# Side-chain replacements in a nanobody against a BrnT family toxin

This site on a bacterial BrnT family toxin posed a mixed chemical problem. Hydrophobic strand residues lay between an acidic loop and a helix bearing both charges, so a binder had to cover nonpolar surface while accommodating the charged groups around it.

Target sequence: MLIEYDENKRQRTLDERGLDFAHATQLFDGIHLTAVDDRTDYGEMRYISMGYLQGRLVVCVWTYRPIDAPTHRRIISMRRANDREIKKFTAAIHR

Starting nanobody: EVQLVESGGGLVQAGGSLRLFCAASGFTVSDYRMAWLRQAPGKRREWVAYINKRGRLAYADSVRDRFTISRDNAKNTVSLQMNSLKPEDTAIYFCAAKKRRPPDGYVWVEDFEHWGQGTQVTVSS

Co-folded model of the target and the binder:
Amino acid sequence: MLIEYDENKRQRTLDERGLDFAHATQLFDGIHLTAVDDRTDYGEMRYISMGYLQGRLVVCVWTYRPIDAPTHRRIISMRRANDREIKKFTAAIHR
Amino acid sequence: EVQLVESGGGLVQAGGSLRLFCAASGFTVSDYRMAWLRQAPGKRREWVAYINKRGRLAYADSVRDRFTISRDNAKNTVSLQMNSLKPEDTAIYFCAAKKRRPPDGYVWVEDFEHWGQGTQVTVSS
């Protein structure tokens, strides 16, 4: 599945956090966990995945595009995992 | 008291279909976030399909083109239609429920509060 994103948001996230949406395949091709992002009321279901990007555990929010017959994951946001999320990930992949 | 009871599991050949049912008592399924999860021997429990209170659906990548979750409010049930079954789909399938959205809005496998006993699905090659 291919990766897409808003280029302006990709650049801001890279500048502010050192995380590049263009490398998101590293997360999805490695060991990762995915949950449902049930925050949104905006007509689409989003997903949150935790996995590694260049040795760091990151949290990635994304959705399918097109919704009906997806060919791409659209990356919405990406950040480093916090301590609670690291513990959750470590426990889940070990058990 | 909240109870979930799964049914419809069984042995099926690869490429076949099964339909699982989850009967809920003690609550109304439309008031809860409902999901199907599965656990294969020696593996961690994983979510498979999800439906929120507003009827929005989510699926795991491995099943999204083959499985369909649905909710029947009149019968107070949730079902999972499983098509094009593969040996990799062999697992115990659990119905699960969560009433409240977590504060961060993310629903992880560990966050489900009510679970059924599970129903075995075995897909032979």

Every gain, loss and neutral effect described here was a computational estimate, as was every structure. Numbering runs sequentially along each chain, without an antibody scheme.

At the start, the binder's CDR1 and CDR2 faced the loop around target Asp38 and Asp41, while CDR3 lay against target Leu33 to Arg39, Ile48 and Met50.

## Candidate 1: R54K

R54K was predicted to be harmless, and the starting design remained the running best. Binder Arg54 had formed a salt bridge with target Asp41, which the shorter lysine only grazed. Either that bridge mattered little, or new hydrogen bonds from binder Arg101 to the target backbone compensated.

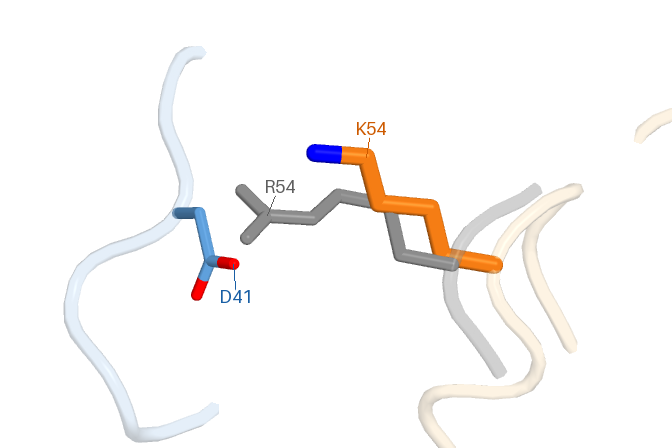
R54K beside target Asp41, with the old side chain gray, the new one orange and target residues blue. The close-ups each come from a single predicted structure, whose polar contacts are dashed; the text counts only contacts that most of the models share.

## Candidate 2: Y106F

With Y106F, computed binding went up, making this the running best. Removing the hydroxyl cost a hydrogen bond to target Arg39, but the ring still rested against target Asp37, Arg39 and Ile48. Binder Arg56 also gained hydrogen bonds to the target backbone. The hydroxyl may not have repaid the cost of shedding its water.

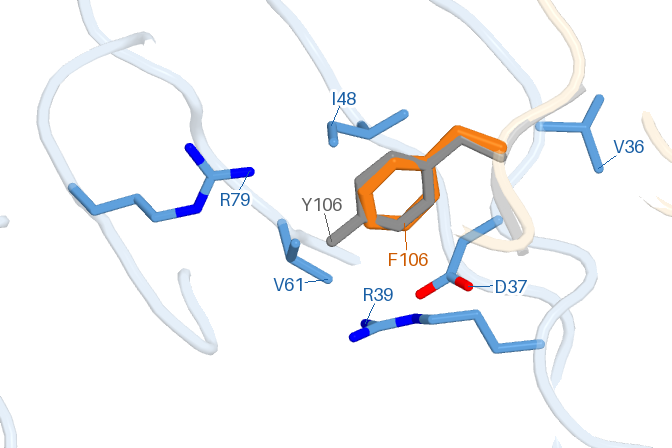
Y106F among target Asp37, Arg39 and Ile48.

## Candidate 3: E110N

E110N was computed to be unfavorable and was dropped. Neither side chain held a steady contact with the target. Binder Ala58 lost its packing against target Met45, but the contacts offered no direct explanation.

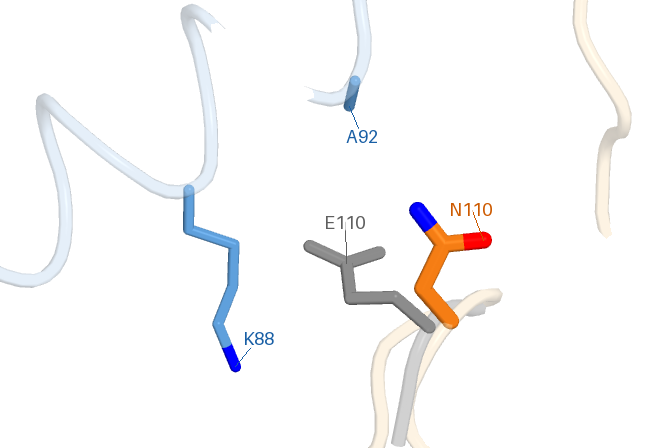
E110N with target Lys88 and Ala92.

## Candidate 4: V107D

The modelled interface deteriorated with V107D, which was not kept. The binder's valine had shared a backbone hydrogen bond with target Val36, whereas aspartate made no lasting contact. Valine favors an extended backbone, so its replacement may have loosened this pairing.

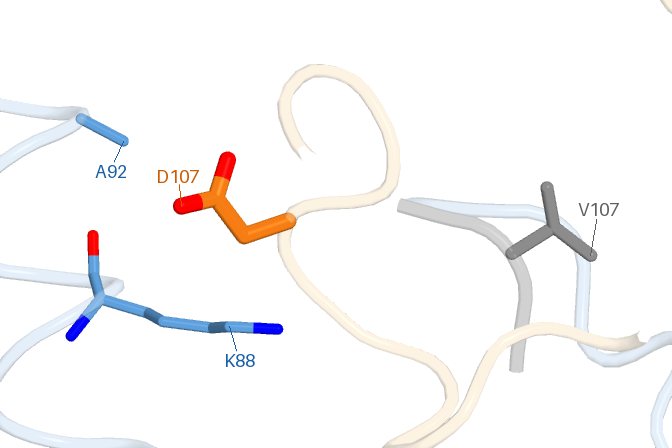
V107D with target Lys88 and Ala92, the old binder overlaid on the new pose.

## Candidate 5: N52R, R101L, F106R, W108S

Together, N52R, R101L, F106R and W108S were predicted to be very harmful and were discarded. The binder could not be placed reliably, leaving its new contacts unknown. Its Asn52 and Arg101 had hydrogen-bonded to target Asp38, while its Phe106 and Trp108 had covered target Ile48 and nearby residues. Disturbing polar and hydrophobic contacts at once probably left too little support.

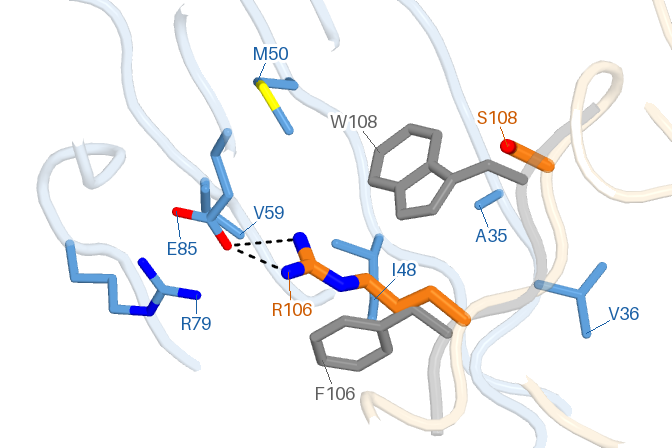
F106R and W108S with target Val36, Ile48 and Met50.

## Candidate 6: Y59W, G105L, V107D, W108M

The modelled interface improved with Y59W, G105L, V107D and W108M, and all four joined Y106F in the running best.

The pose shifted. Binder Gly105 had made a backbone hydrogen bond to target Asp38. Leucine instead covered target Leu33, Thr34, Ile48 and Met50, surface previously held by binder Trp108. The binder's slimmer Met108 lay on target Ala35 and Val36, and its Phe106 now reached target Leu33, Met50 and the helix at Glu85, Lys88 and Phe89. Binder Trp59 hydrogen-bonded through its backbone to target Tyr47, which the old tyrosine had only brushed.

Hydrophobic repacking plausibly helped, although no single replacement could be credited. V107D, unfavorable alone, still provided no steady contact.

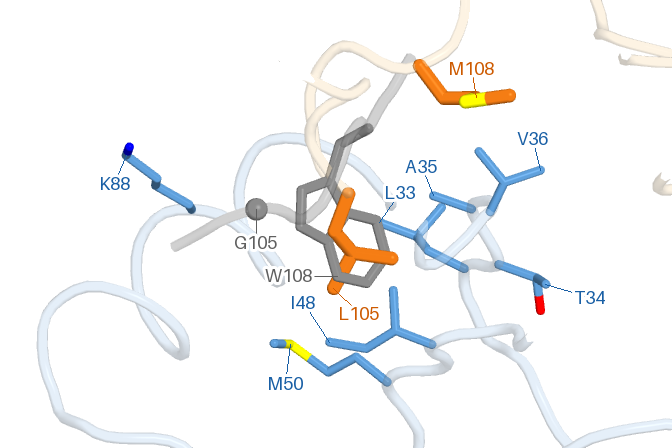
W108M and G105L with target Leu33, Ala35, Val36, Ile48 and Met50.

## Candidate 7: W59Y, F106R, D107I, M108W

Computed binding fell sharply with W59Y, F106R, D107I and M108W, so the running best stood. In a shifted pose, binder residue 106 traded its aromatic packing for a positive charge near target Arg84, a likely repulsion. Binder Tyr59 lost the hydrogen bond to target Tyr47, and Ile107 scarcely reached target Lys88. The restored tryptophan covered target Leu33, Ala35 and Met50, apparently without making up the loss.

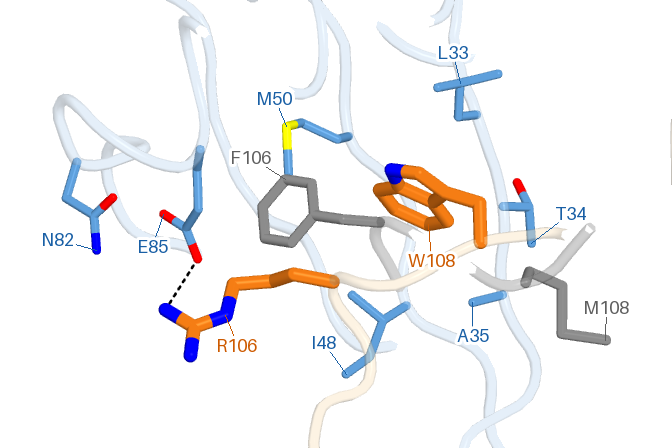
F106R and M108W with target Leu33, Met50 and Glu85, the old binder overlaid on the new pose.

## Candidate 8: R54L, R56Q, A58S, F106W

The set R54L, R56Q, A58S and F106W was computed to be strongly unfavorable and was dropped. No dependable arrangement of the complex emerged. The binder lost the arginines that had paired with target Asp41, gained a hydroxyl where Ala58 had met target Val36, Met45 and Tyr47, and carried a larger ring at 106. Any of these could have contributed.

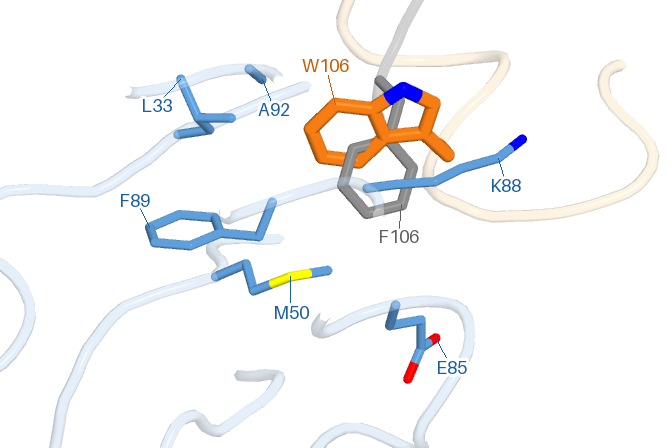
F106W with target Leu33, Met50, Lys88 and Phe89.

## Candidate 9: R33F

R33F was predicted to be harmful and was not retained. Binder Arg33 had formed a salt bridge with target Asp38, while phenylalanine hardly touched it. The carboxylate probably needed its positive partner.

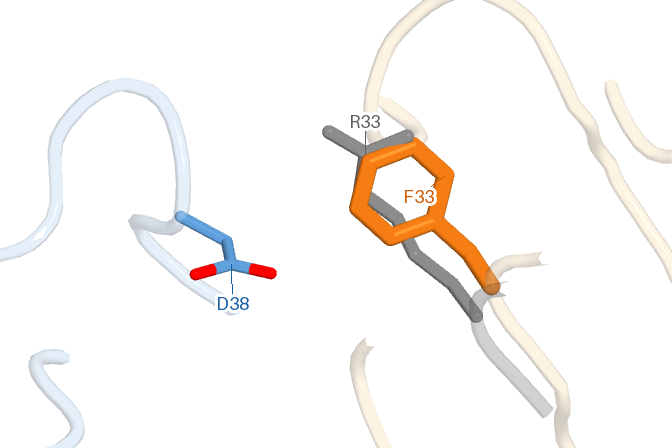
R33F beside target Asp38.

## Candidate 10: N52T, R54G, P103V, F106E

With N52T, R54G, P103V and F106E, the modelled interface deteriorated greatly, and none was kept. Binder Thr52 lacked the hydrogen bond to target Asp38, Gly54 lost target Asp41, and Val103 gave up proline's packing against target Val36. Binder Glu106 formed salt bridges with target Arg84 and Lys88 but left target Leu33, Met50 and Phe89. The new charge pairs seemed a poor exchange for the combined losses.

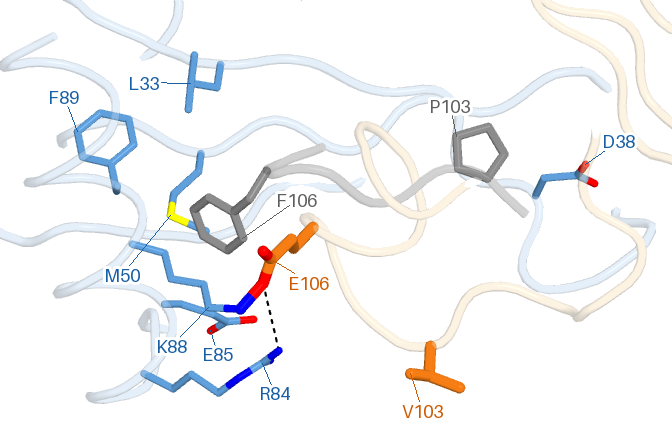
F106E and P103V with target Leu33, Met50, Arg84 and Lys88.

## Candidate 11: N52D

Computed binding went down with N52D, leaving the running best unchanged. Aspartate kept the packing against target Asp38 and Met45, but put a negative charge where the binder's amide had hydrogen-bonded to Asp38. Since the shapes were so similar, charge and the missing donor were the likely causes.

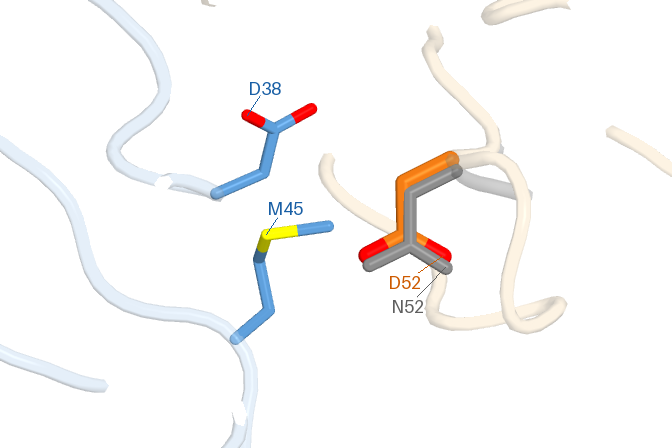
N52D beside target Asp38 and Met45.

## Candidate 12: R54N

R54N left computed binding about level and was not adopted. The binder's salt bridge to target Asp41 gave way to a glancing contact. As with R54K, this suggested a dispensable bridge, here perhaps because binder Arg56 also paired with that aspartate.

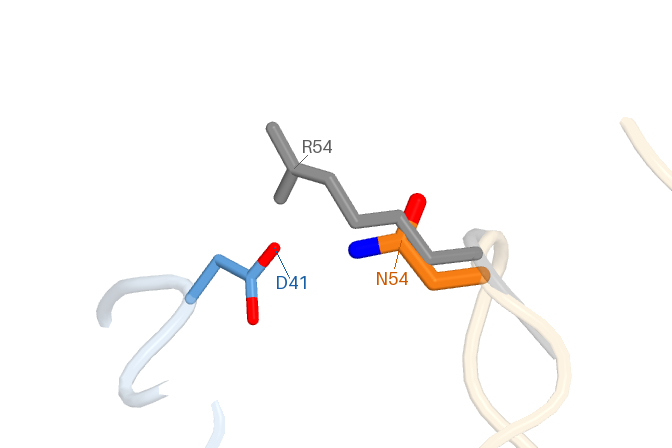
R54N beside target Asp41.

## Candidate 13: R33Y, Y50F, R54E, M108I

R33Y, Y50F, R54E and M108I were jointly predicted to be very harmful and were discarded. Target Asp38 lost both its salt bridge with binder Arg33 and its hydrogen bond from binder Tyr50. Binder Glu54 brought like charge near target Asp41, and Ile108 held target Ala35 but not Val36. A poorer match to the acidic loop was a plausible explanation.

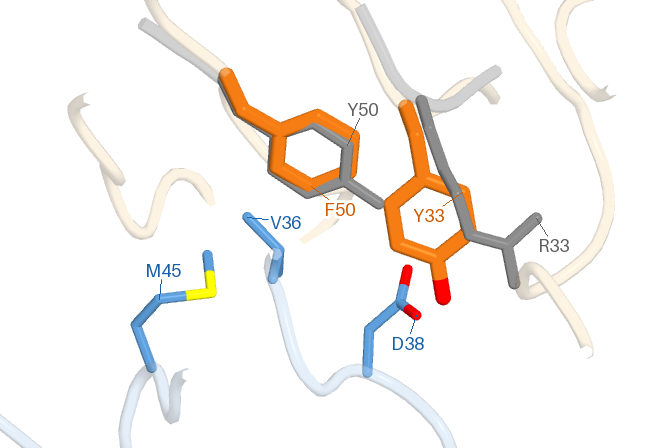
Y50F and R33Y with target Val36, Asp38 and Met45.

## Candidate 14: P103S, L105G, F106Y, M108W

Computed binding dropped steeply with P103S, L105G, F106Y and M108W, and the set was rejected. The pose moved, and binder Ser103 and Gly105 retained none of their predecessors' packing on the target strands. Binder Tyr106 met target Ile48 and hydrogen-bonded to target Glu85, while Trp108 covered target Leu33 and Met50. These rings apparently could not replace the packing spread along CDR3.

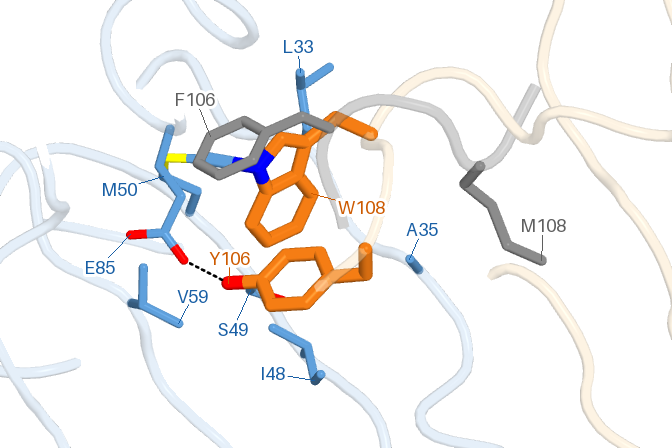
F106Y and M108W with target Leu33, Ile48, Met50 and Glu85, the old binder overlaid on the new pose.

## Candidate 15: L105G

On its own, L105G was computed to be unfavorable, so leucine stayed. It had covered target Leu33, Thr34, Ile48 and Met50, whereas glycine merely skimmed target Arg39, Ile48 and Glu85. This supported a contribution from the leucine's packing in this background.

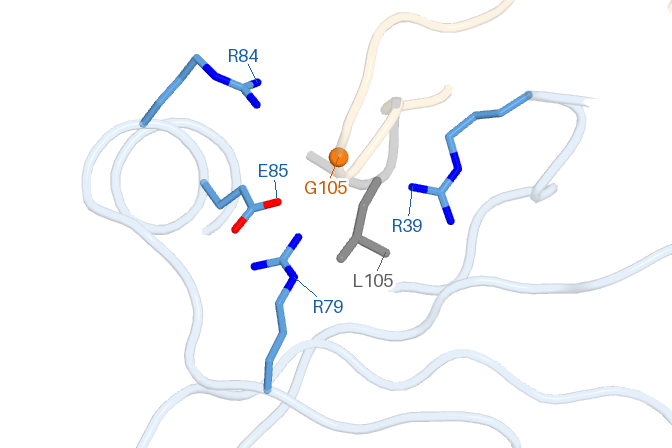
L105G with target Arg39, Arg79, Arg84 and Glu85, the old binder overlaid on the new pose.

## Candidate 16: W59Y, K98L, L105G, D111N

The combination W59Y, K98L, L105G and D111N was predicted to be harmless but did not displace the running best. Binder Tyr59 kept the backbone hydrogen bond to target Tyr47, so that bond did not require tryptophan. Binder Gly105 again lost the leucine's packing, and positions 98 and 111 had no steady target contact before or after. The other replacements seemed to offset L105G, though the contacts did not show how.

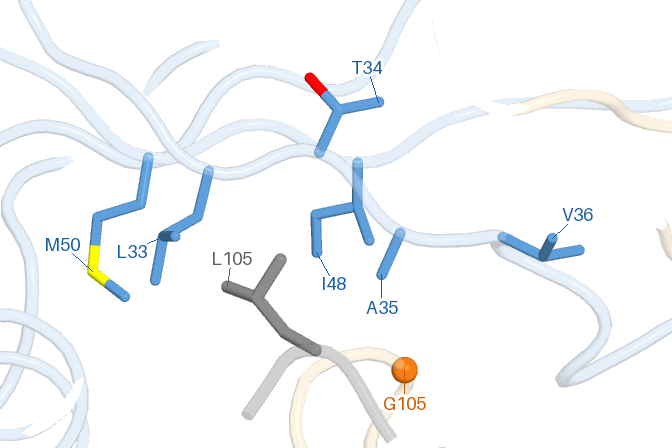
L105G with target Leu33, Thr34, Ile48 and Met50.

## Candidate 17: W59Y, P103S, F106Y, M108W

The modelled interface deteriorated severely with W59Y, P103S, F106Y and M108W, which were not kept. Binder Tyr59 only brushed target Tyr47, and Ser103 lost target Val36. Binder Trp108 preserved methionine's contacts, but Tyr106 lay on target Ile48, Met50 and Glu85, no longer on Leu33, Lys88 or Phe89. Binder Leu105 also lost target Leu33, suggesting that its fit depended on the surrounding residues.

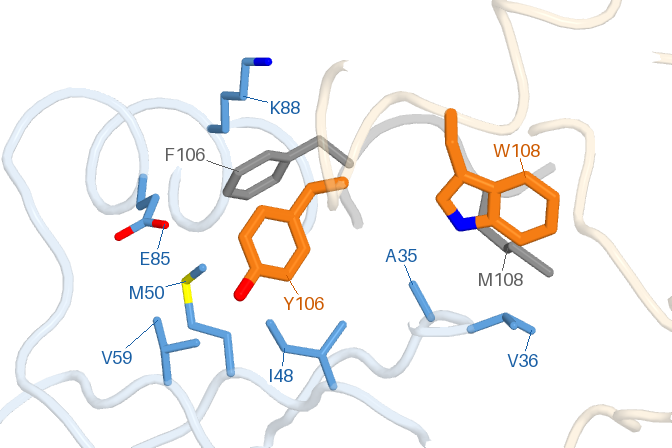
F106Y and M108W with target Ala35, Val36, Ile48, Met50 and Glu85.

## The final design and what the target favors

Candidate 6 was the best overall, carrying Y59W, G105L, Y106F, V107D and W108M. Its interface was confidently modelled and computed to be far more favorable than the starting one.

Final sequence: EVQLVESGGGLVQAGGSLRLFCAASGFTVSDYRMAWLRQAPGKRREWVAYINKRGRLAWADSVRDRFTISRDNAKNTVSLQMNSLKPEDTAIYFCAAKKRRPPDLFDMVEDFEHWGQGTQVTVSS

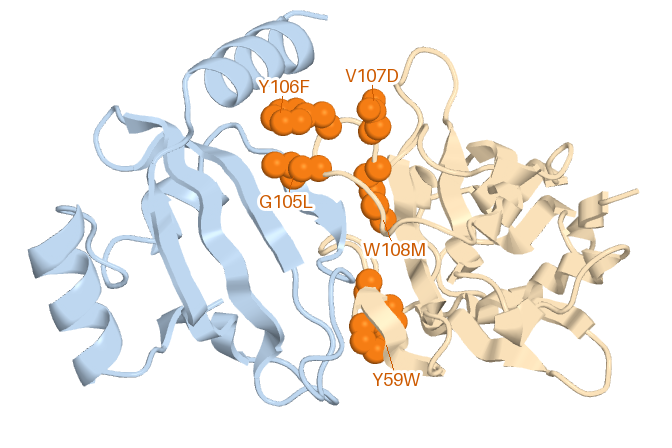
The final complex, with the target pale blue, the binder pale orange and side chains that differ from the start as orange spheres.

At the acidic loop, the predictions favor positive charge and hydrogen-bond donors around target Asp38. Single replacements support binder Arg33 and Asn52, while Tyr50 was changed only in a group. Binder Arg54 is more forgiving, tolerating lysine or asparagine.

Over the target's Leu33, Val36, Ile48, Met50 and Phe89, they favor a nonpolar CDR3, here Pro103, Leu105, Phe106 and Met108. Leucine and phenylalanine each have support from a single replacement, although the leucine's loss can be offset. Binder Trp47 and Ala58 add packing on the strands, and Asp61 pairs with target Arg73, but none was tested alone.

The predictions argue against placing acids beside the target's aspartates, removing the charge at binder 33, or exchanging binder Glu110 for asparagine. They also discourage charged or larger residues in place of binder Phe106, although in the final pose that evidence comes entirely from combined replacements.